The target is a bacterial leucine–tRNA ligase.

Target sequence: MEVKGVYRFLEKTSSFFDTASQSQINAEHTQNFAETQNNAEQAQNDAEMEATRGHSLRRSEATGKGMTSGSAEENKSLLSLLHKTIKGVTKDIEKLKFNTAISKLMIFINTATASRSQNIAEMEKIMEKFLILLSPFAPFLAEKLWQQLGHQDSIFDQQWPKYNSDLIKDELITMVIQINGKVRDNVQVPVDITKKEAHKLAISREKIKKWTTGQEIKKVIFVKGRLVNIVMK

Starting minibinder sequence: MEEKSIEELNAEFKKLIEEVKKEKISKKEKKKKILSLLYYFSYKFGSFFNENLDFEKNKKEKEEKKEKRKAFFEKKILKLVL

All structures and outcomes here are computed predictions, not laboratory measurements.

## Variant 1

The binder takes leucine in place of Phe49, in helix 2, and isoleucine in place of Arg69, in helix 3. The pair is predicted to be helpful, and this becomes the best design so far.

Leu49 keeps target Val6 and Leu10 but gives up the ring's contacts with Ile102, Phe137 and Ala138. Ile69 meets the same target residues as the arginine: Pro139, Phe140 and Phe156. An uncharged side chain plausibly suits that nonpolar patch better, though neither mutation is tested alone.

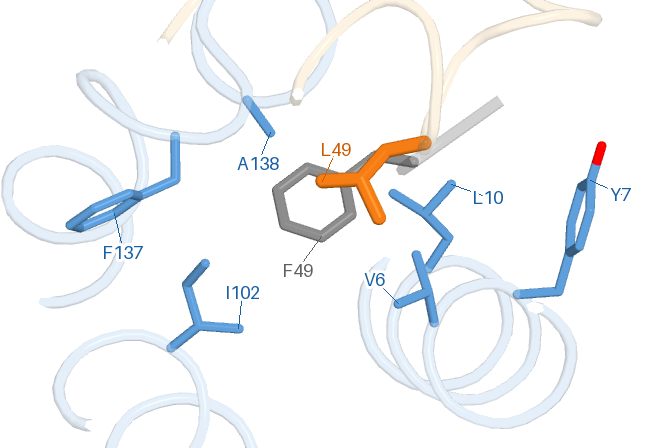
Leucine in place of binder Phe49 near target Val6, Leu10 and Phe137, with the old side chain gray, the new one orange and target residues blue. Here and below, any dashes link polar atoms that lie close in one sampled model; the text follows the consensus of the predictions, so the two can differ.

## Variant 2

Phenylalanine goes in place of Glu7, in helix 1, and tyrosine in place of Lys68, in helix 3. Predicted affinity decreases sharply, and both are dropped.

Glu7 hydrogen-bonds to the backbone of target Met1, which a phenylalanine side chain cannot do; the ring only grazes target Asn99. Tyr68 gains target Phe156 but trades a salt bridge with Asp157 for a hydrogen bond. Losing that charge pair may be part of the cost.

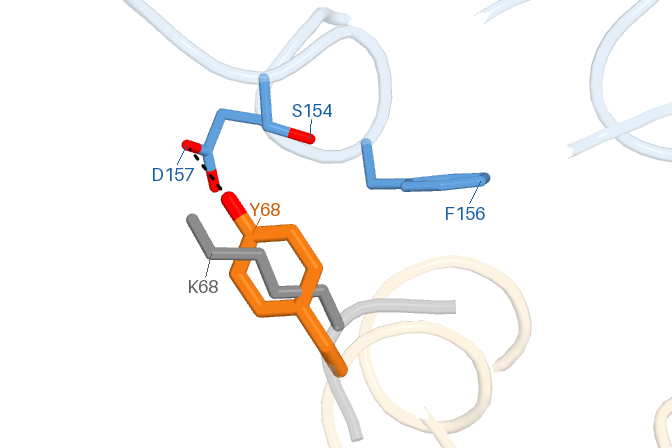
Tyrosine in place of binder Lys68, with target Ser154, Phe156 and Asp157.

## Variant 3

Two loop positions change, with asparagine in place of Glu3 and proline in place of Asp54. The combination is predicted to be harmful and is set aside.

Asn3 loses the glutamate's contact with target Val3, and position 54 has no lasting contact either way. Binder Phe41 also leaves target Phe98 and Phe137, but other contacts form, so the cause is unclear.

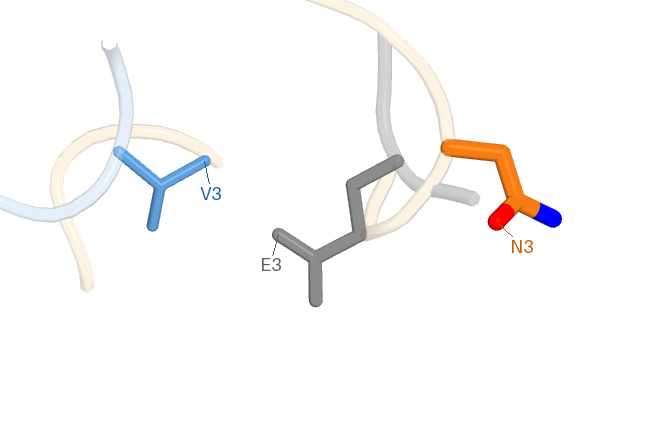
Asparagine in place of binder Glu3, with target Val3.

## Variant 4

Helix 2 receives histidine in place of Leu38 and leucine in place of Ser42. This is predicted to be very damaging, and neither is kept.

The variant has no reliable placement on the target, so its contacts cannot be read. Beforehand, Leu38 brushes target Phe98 and Ser42 hydrogen-bonds to the backbone of target Pro136. Leucine lacks serine's hydroxyl and may be too bulky so near the target's main chain.

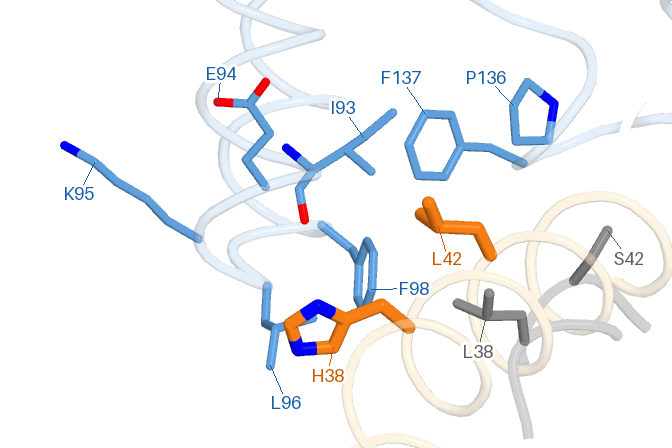
Leucine in place of binder Ser42 and histidine in place of Leu38, laid onto the earlier pose near target Phe98, Pro136 and Phe137.

## Variant 5

With leucine in place of Ser5 and histidine in place of Leu49, predicted affinity decreases. The best design so far stands.

Leu5 loses the serine's faint contact with target Met1. His49 leaves target Val6 for Tyr7 and Glu11, hydrogen-bonding to the latter while keeping Leu10. An exposed hydrogen bond competes with water and may not repay lost nonpolar packing.

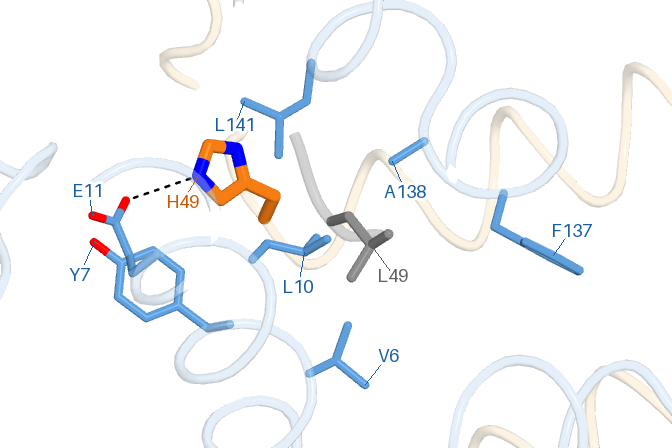
Histidine in place of binder Leu49, with target Val6, Tyr7, Leu10 and Glu11.

## Variant 6

This variant has glutamine in place of Ser42, aspartate in place of Glu51 and phenylalanine in place of Lys62. The set is predicted to be strongly harmful and is discarded.

Asp51 hydrogen-bonds to target Tyr7, and Phe62 reaches target Phe140. Gln42, however, rests against target Pro139 and loses the bond to the Pro136 backbone. Both larger replacements for Ser42 accompany steep declines, suggesting that the site needs something small.

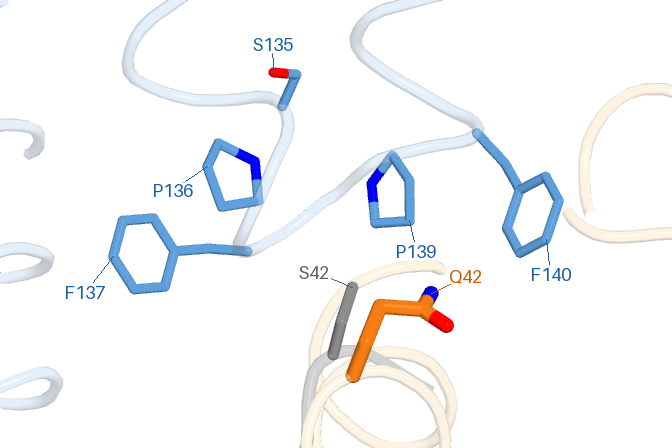
Glutamine in place of binder Ser42, with target Pro136, Phe137 and Pro139.

## Variant 7

Three side chains change: leucine in place of Phe45, asparagine in place of Leu49 and valine in place of Ile69. Together they are predicted to be damaging, so none carries forward.

Leu45 still meets target Ile102 and Phe137, and Val69 keeps its partners, though each offers less surface. Polar Asn49 retains target Leu10 but loses Val6. Thinner nonpolar coverage is a reasonable explanation.

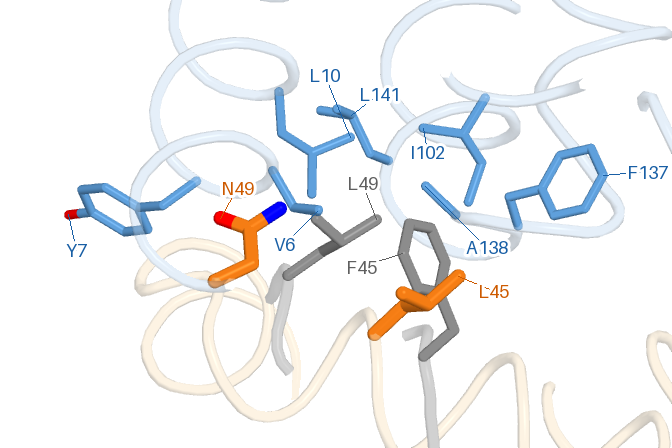
Leucine in place of binder Phe45 and asparagine in place of Leu49, near target Val6, Leu10, Ile102 and Phe137.

## Variant 8

Leucine in place of Ile6, in helix 1, comes with tyrosine in place of Phe41, in helix 2. A large decrease in predicted affinity follows, and both are rejected.

The binder shifts on the target. Leu6 exchanges target Asn99 for Val6, while Tyr41 loses the phenylalanine's contacts with target Phe98 and Phe137. A hydroxyl may be awkward to bury among those rings, but either mutation could drive the shift.

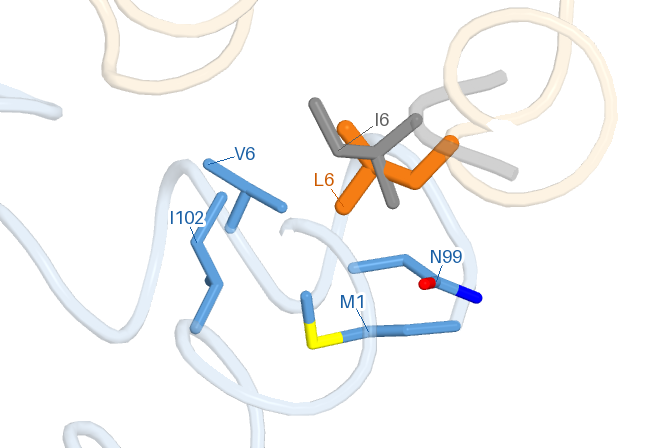
Leucine in place of binder Ile6, with target Met1, Val6, Asn99 and Ile102.

## Variant 9

Here isoleucine stands in place of Leu38 and tryptophan in place of Val81, at the end of helix 3. The pair is predicted to be severely damaging and is abandoned.

The modelled arrangement is too uncertain to interpret. Val81 had nestled against target Ile93 and Leu96, where tryptophan may not fit. Position 38 also changes in both variants that lack a reliable pose, so it could matter despite its light contact.

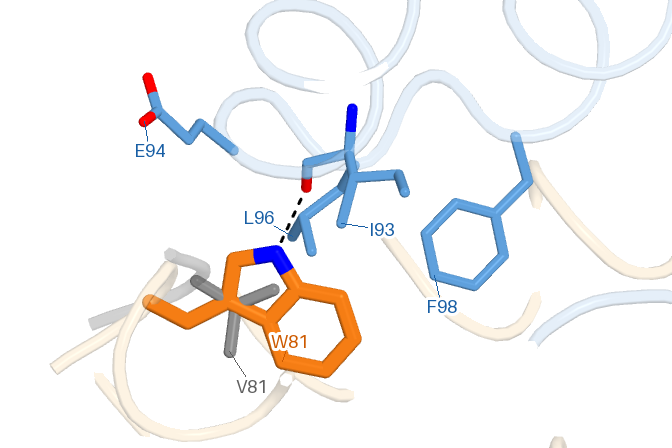
Tryptophan in place of binder Val81, with target Ile93, Leu96 and Phe98.

## Variant 10

The mutations are valine in place of Ile17, in helix 1, and valine in place of Leu49. Predicted affinity decreases, leaving the best design so far unchanged.

Val17 keeps target Leu96 but no longer reaches Phe98. Val49 holds target Val6 and Leu10 and adds Tyr7, so touching more residues does not guarantee improvement. Valine's shorter reach and weaker preference for helices may both contribute.

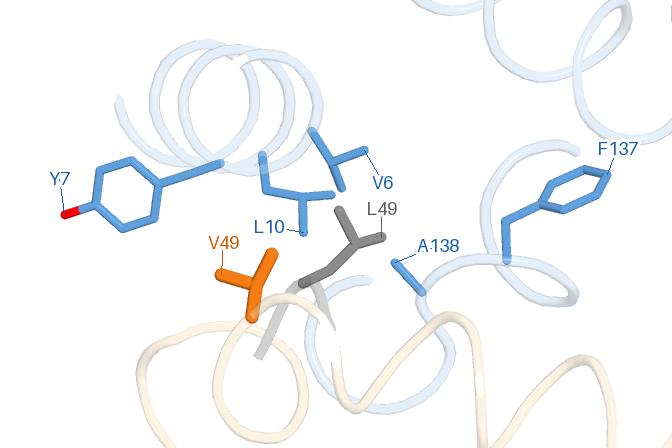
Valine in place of binder Leu49, with target Val6, Tyr7 and Leu10.

## Variant 11

The binder gets lysine in place of Ser5 and arginine in place of Lys65, in helix 3. These are predicted to be highly harmful and go no further.

Lys5 touches target Glu2, while nearby binder Ile6 loses target Met1 and Ile102. Arg65 stays against target Phe140 but lacks the lysine's salt bridge to Glu143. The cost could lie at either end of the interface.

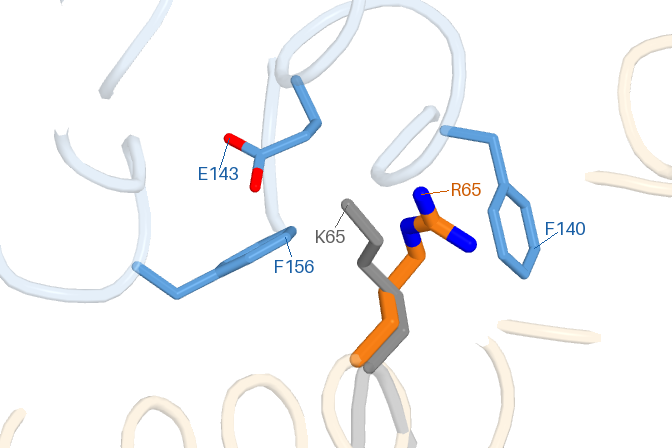
Arginine in place of binder Lys65, with target Phe140, Glu143 and Phe156.

## Variant 12

Serine goes in place of Gly46, in helix 2, with aspartate in place of Glu51 and methionine in place of Lys65. Predicted affinity increases, making this the best design so far.

Where glycine hardly met target Phe137, Ser46 makes a backbone-to-backbone hydrogen bond with it and contacts Pro139. Glu51 only skimmed target Tyr7, whereas Asp51 lies against Leu10, Ala138 and Phe140 and hydrogen-bonds to the backbone of Phe140 and Leu141. A short carboxylate suits exposed backbone NH groups, although the same aspartate sits differently in variant 6.

Met65 spreads across target Pro139, Phe140, Glu143 and Phe156, apparently making the old salt bridge dispensable. Binder Glu7 also loses its bond to target Met1. No single mutation can be given the credit.

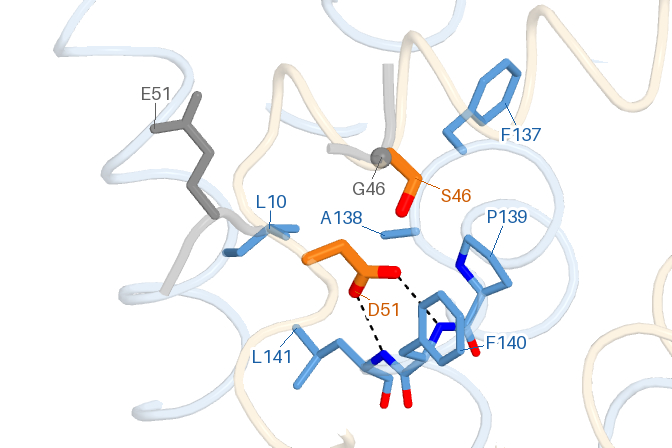
Aspartate in place of binder Glu51 and serine in place of Gly46, with the old binder laid onto the new pose near target Phe137, Pro139, Phe140 and Leu141.

## Variant 13

Asparagine in place of Glu3 now accompanies methionine in place of Phe13, in helix 1. The pair is predicted to be advantageous and yields the new best design so far.

Position 3 stays clear of the target, and Met13 meets target Leu96 and Phe98 just as the ring did. Flexible methionine may fit them more comfortably, and binder Phe55 gains target Lys144, but the contacts do not settle the reason.

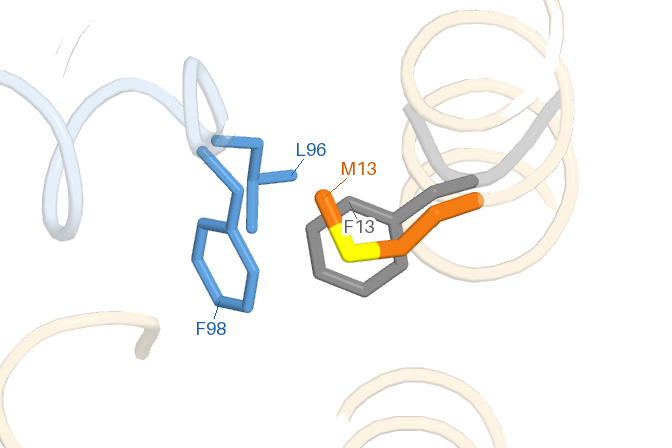
Methionine in place of binder Phe13, with target Leu96 and Phe98.

## Variant 14

The loop after helix 2 takes glycine in place of Asn50 and proline in place of Asp54. This is predicted to be harmless but brings no gain, so it is not adopted.

Asn50 only grazes target Tyr7 and Leu10, so little is lost with its side chain. Pro54 picks up target Phe140 as binder Phe55 leaves Lys144, perhaps an even trade.

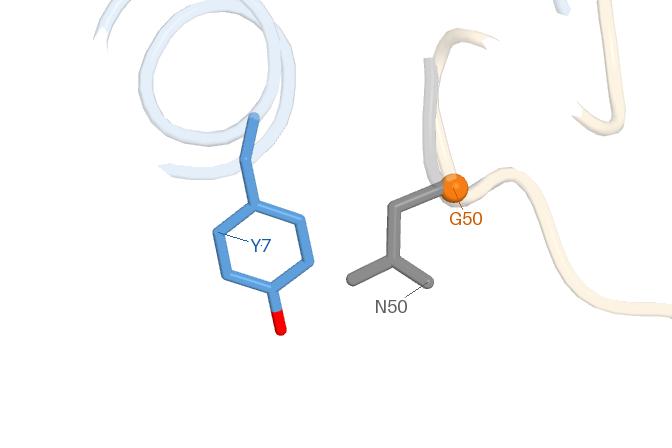
Glycine in place of binder Asn50, with target Tyr7.

## Variant 15

With threonine in place of Ser5, leucine in place of Glu18 and serine in place of Glu23, predicted affinity is essentially unchanged. The best design so far remains.

Loop positions 5 and 23 make no persistent target contact. Leu18, in helix 1, turns a glancing touch on target Leu96 into real packing, but binder Met13, Lys14 and Ile17 may already cover that residue adequately.

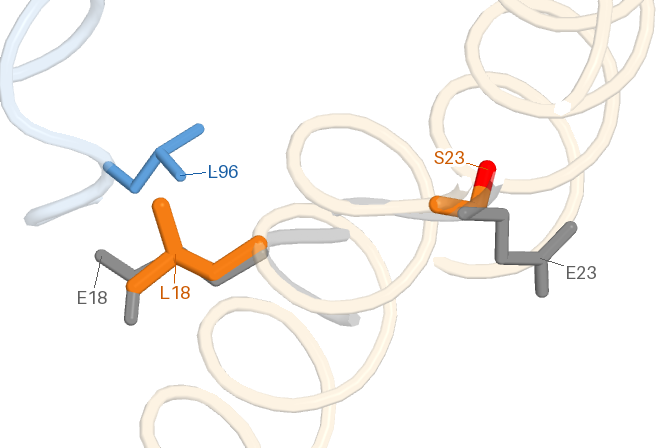
Leucine in place of binder Glu18 and serine in place of Glu23, with target Leu96.

## Variant 16

Glutamine in place of Glu2 is paired with valine in place of Ile77, in helix 3. The result is predicted to be harmful, and both are left behind.

Position 2 stays off the interface. Ile77 leans on target Trp160, while the shorter valine loses it and just brushes Ile93. That gap is the likelier cause, despite a new salt bridge between binder Asp54 and target Lys144.

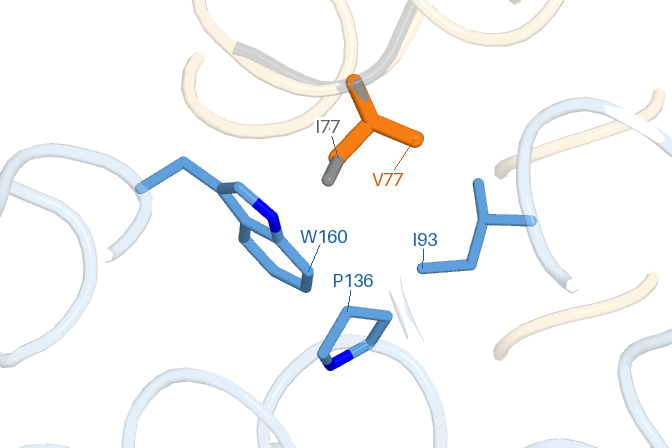
Valine in place of binder Ile77, with target Ile93, Pro136 and Trp160.

## Variant 17

This variant carries leucine in place of Glu18, proline in place of Asp54 and leucine in place of Phe55. They are predicted to be tolerated, without benefit, and are not retained.

Leu18 again meets target Leu96, and Pro54 skims target Phe140. Leu55 loses the ring's contacts with target Phe140 and Lys144, while binder Ile69 gains Phe140. Either the loop contact is minor or these gains offset it.

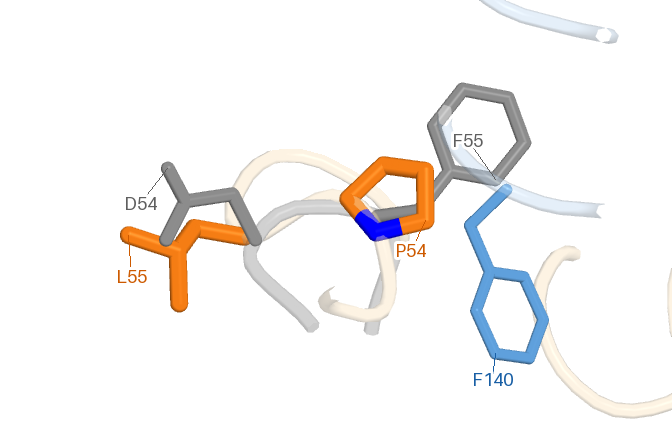
Leucine in place of binder Phe55 and proline in place of Asp54, with the old binder laid onto the new pose near target Phe140.

## The final design

The best design overall is variant 13, with Asn3, Met13, Ser46, Leu49, Asp51, Met65 and Ile69. Its modelled interface is confident, and it is predicted to bind far better than the starting design.

Final sequence: MENKSIEELNAEMKKLIEEVKKEKISKKEKKKKILSLLYYFSYKFSSFLNDNLDFEKNKKEKEEMKEKIKAFFEKKILKLVL

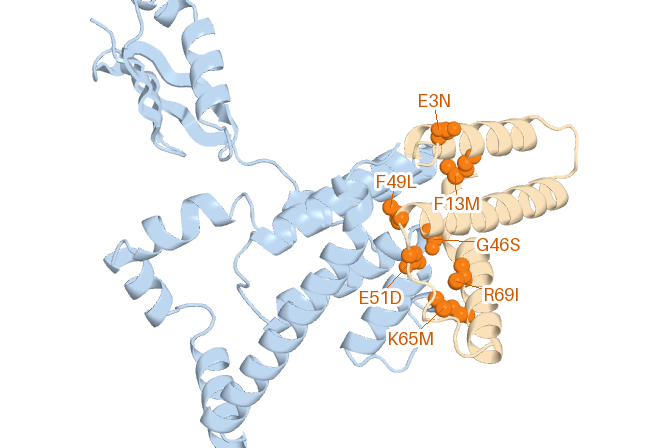
The final complex, with the target pale blue, the binder pale orange and side chains that differ from the start as orange spheres.

## What this target wants

The predictions favor well-fitted nonpolar side chains on all three binder helices. Met13 and Ile17 cover target Leu96, Met13 and Phe45 meet target Phe98, and Leu49 covers target Val6, Leu10 and Ile102. Met65 and Ile69 share the target's Pro139, Phe140 and Phe156 patch, while Phe72, Ile77 and Leu80 surround target Trp160.

The favored polar groups mostly bond to target backbone: binder Asn10 at Leu96, Phe98 and Asn99, Ser42 at Pro136, Ser46 at Phe137, and Asp51 at Phe140 and Leu141. Binder Lys68 adds a salt bridge to target Asp157.

Because mutations come in groups, the cautions are inferences. The predictions argue against bulk at binder positions 42 and 81, polar residues at 49, valine at 17, 49 or 77, tyrosine at 41 or 68, and replacing Leu38. Extra nonpolar contact at 18 or 54 brings no predicted gain.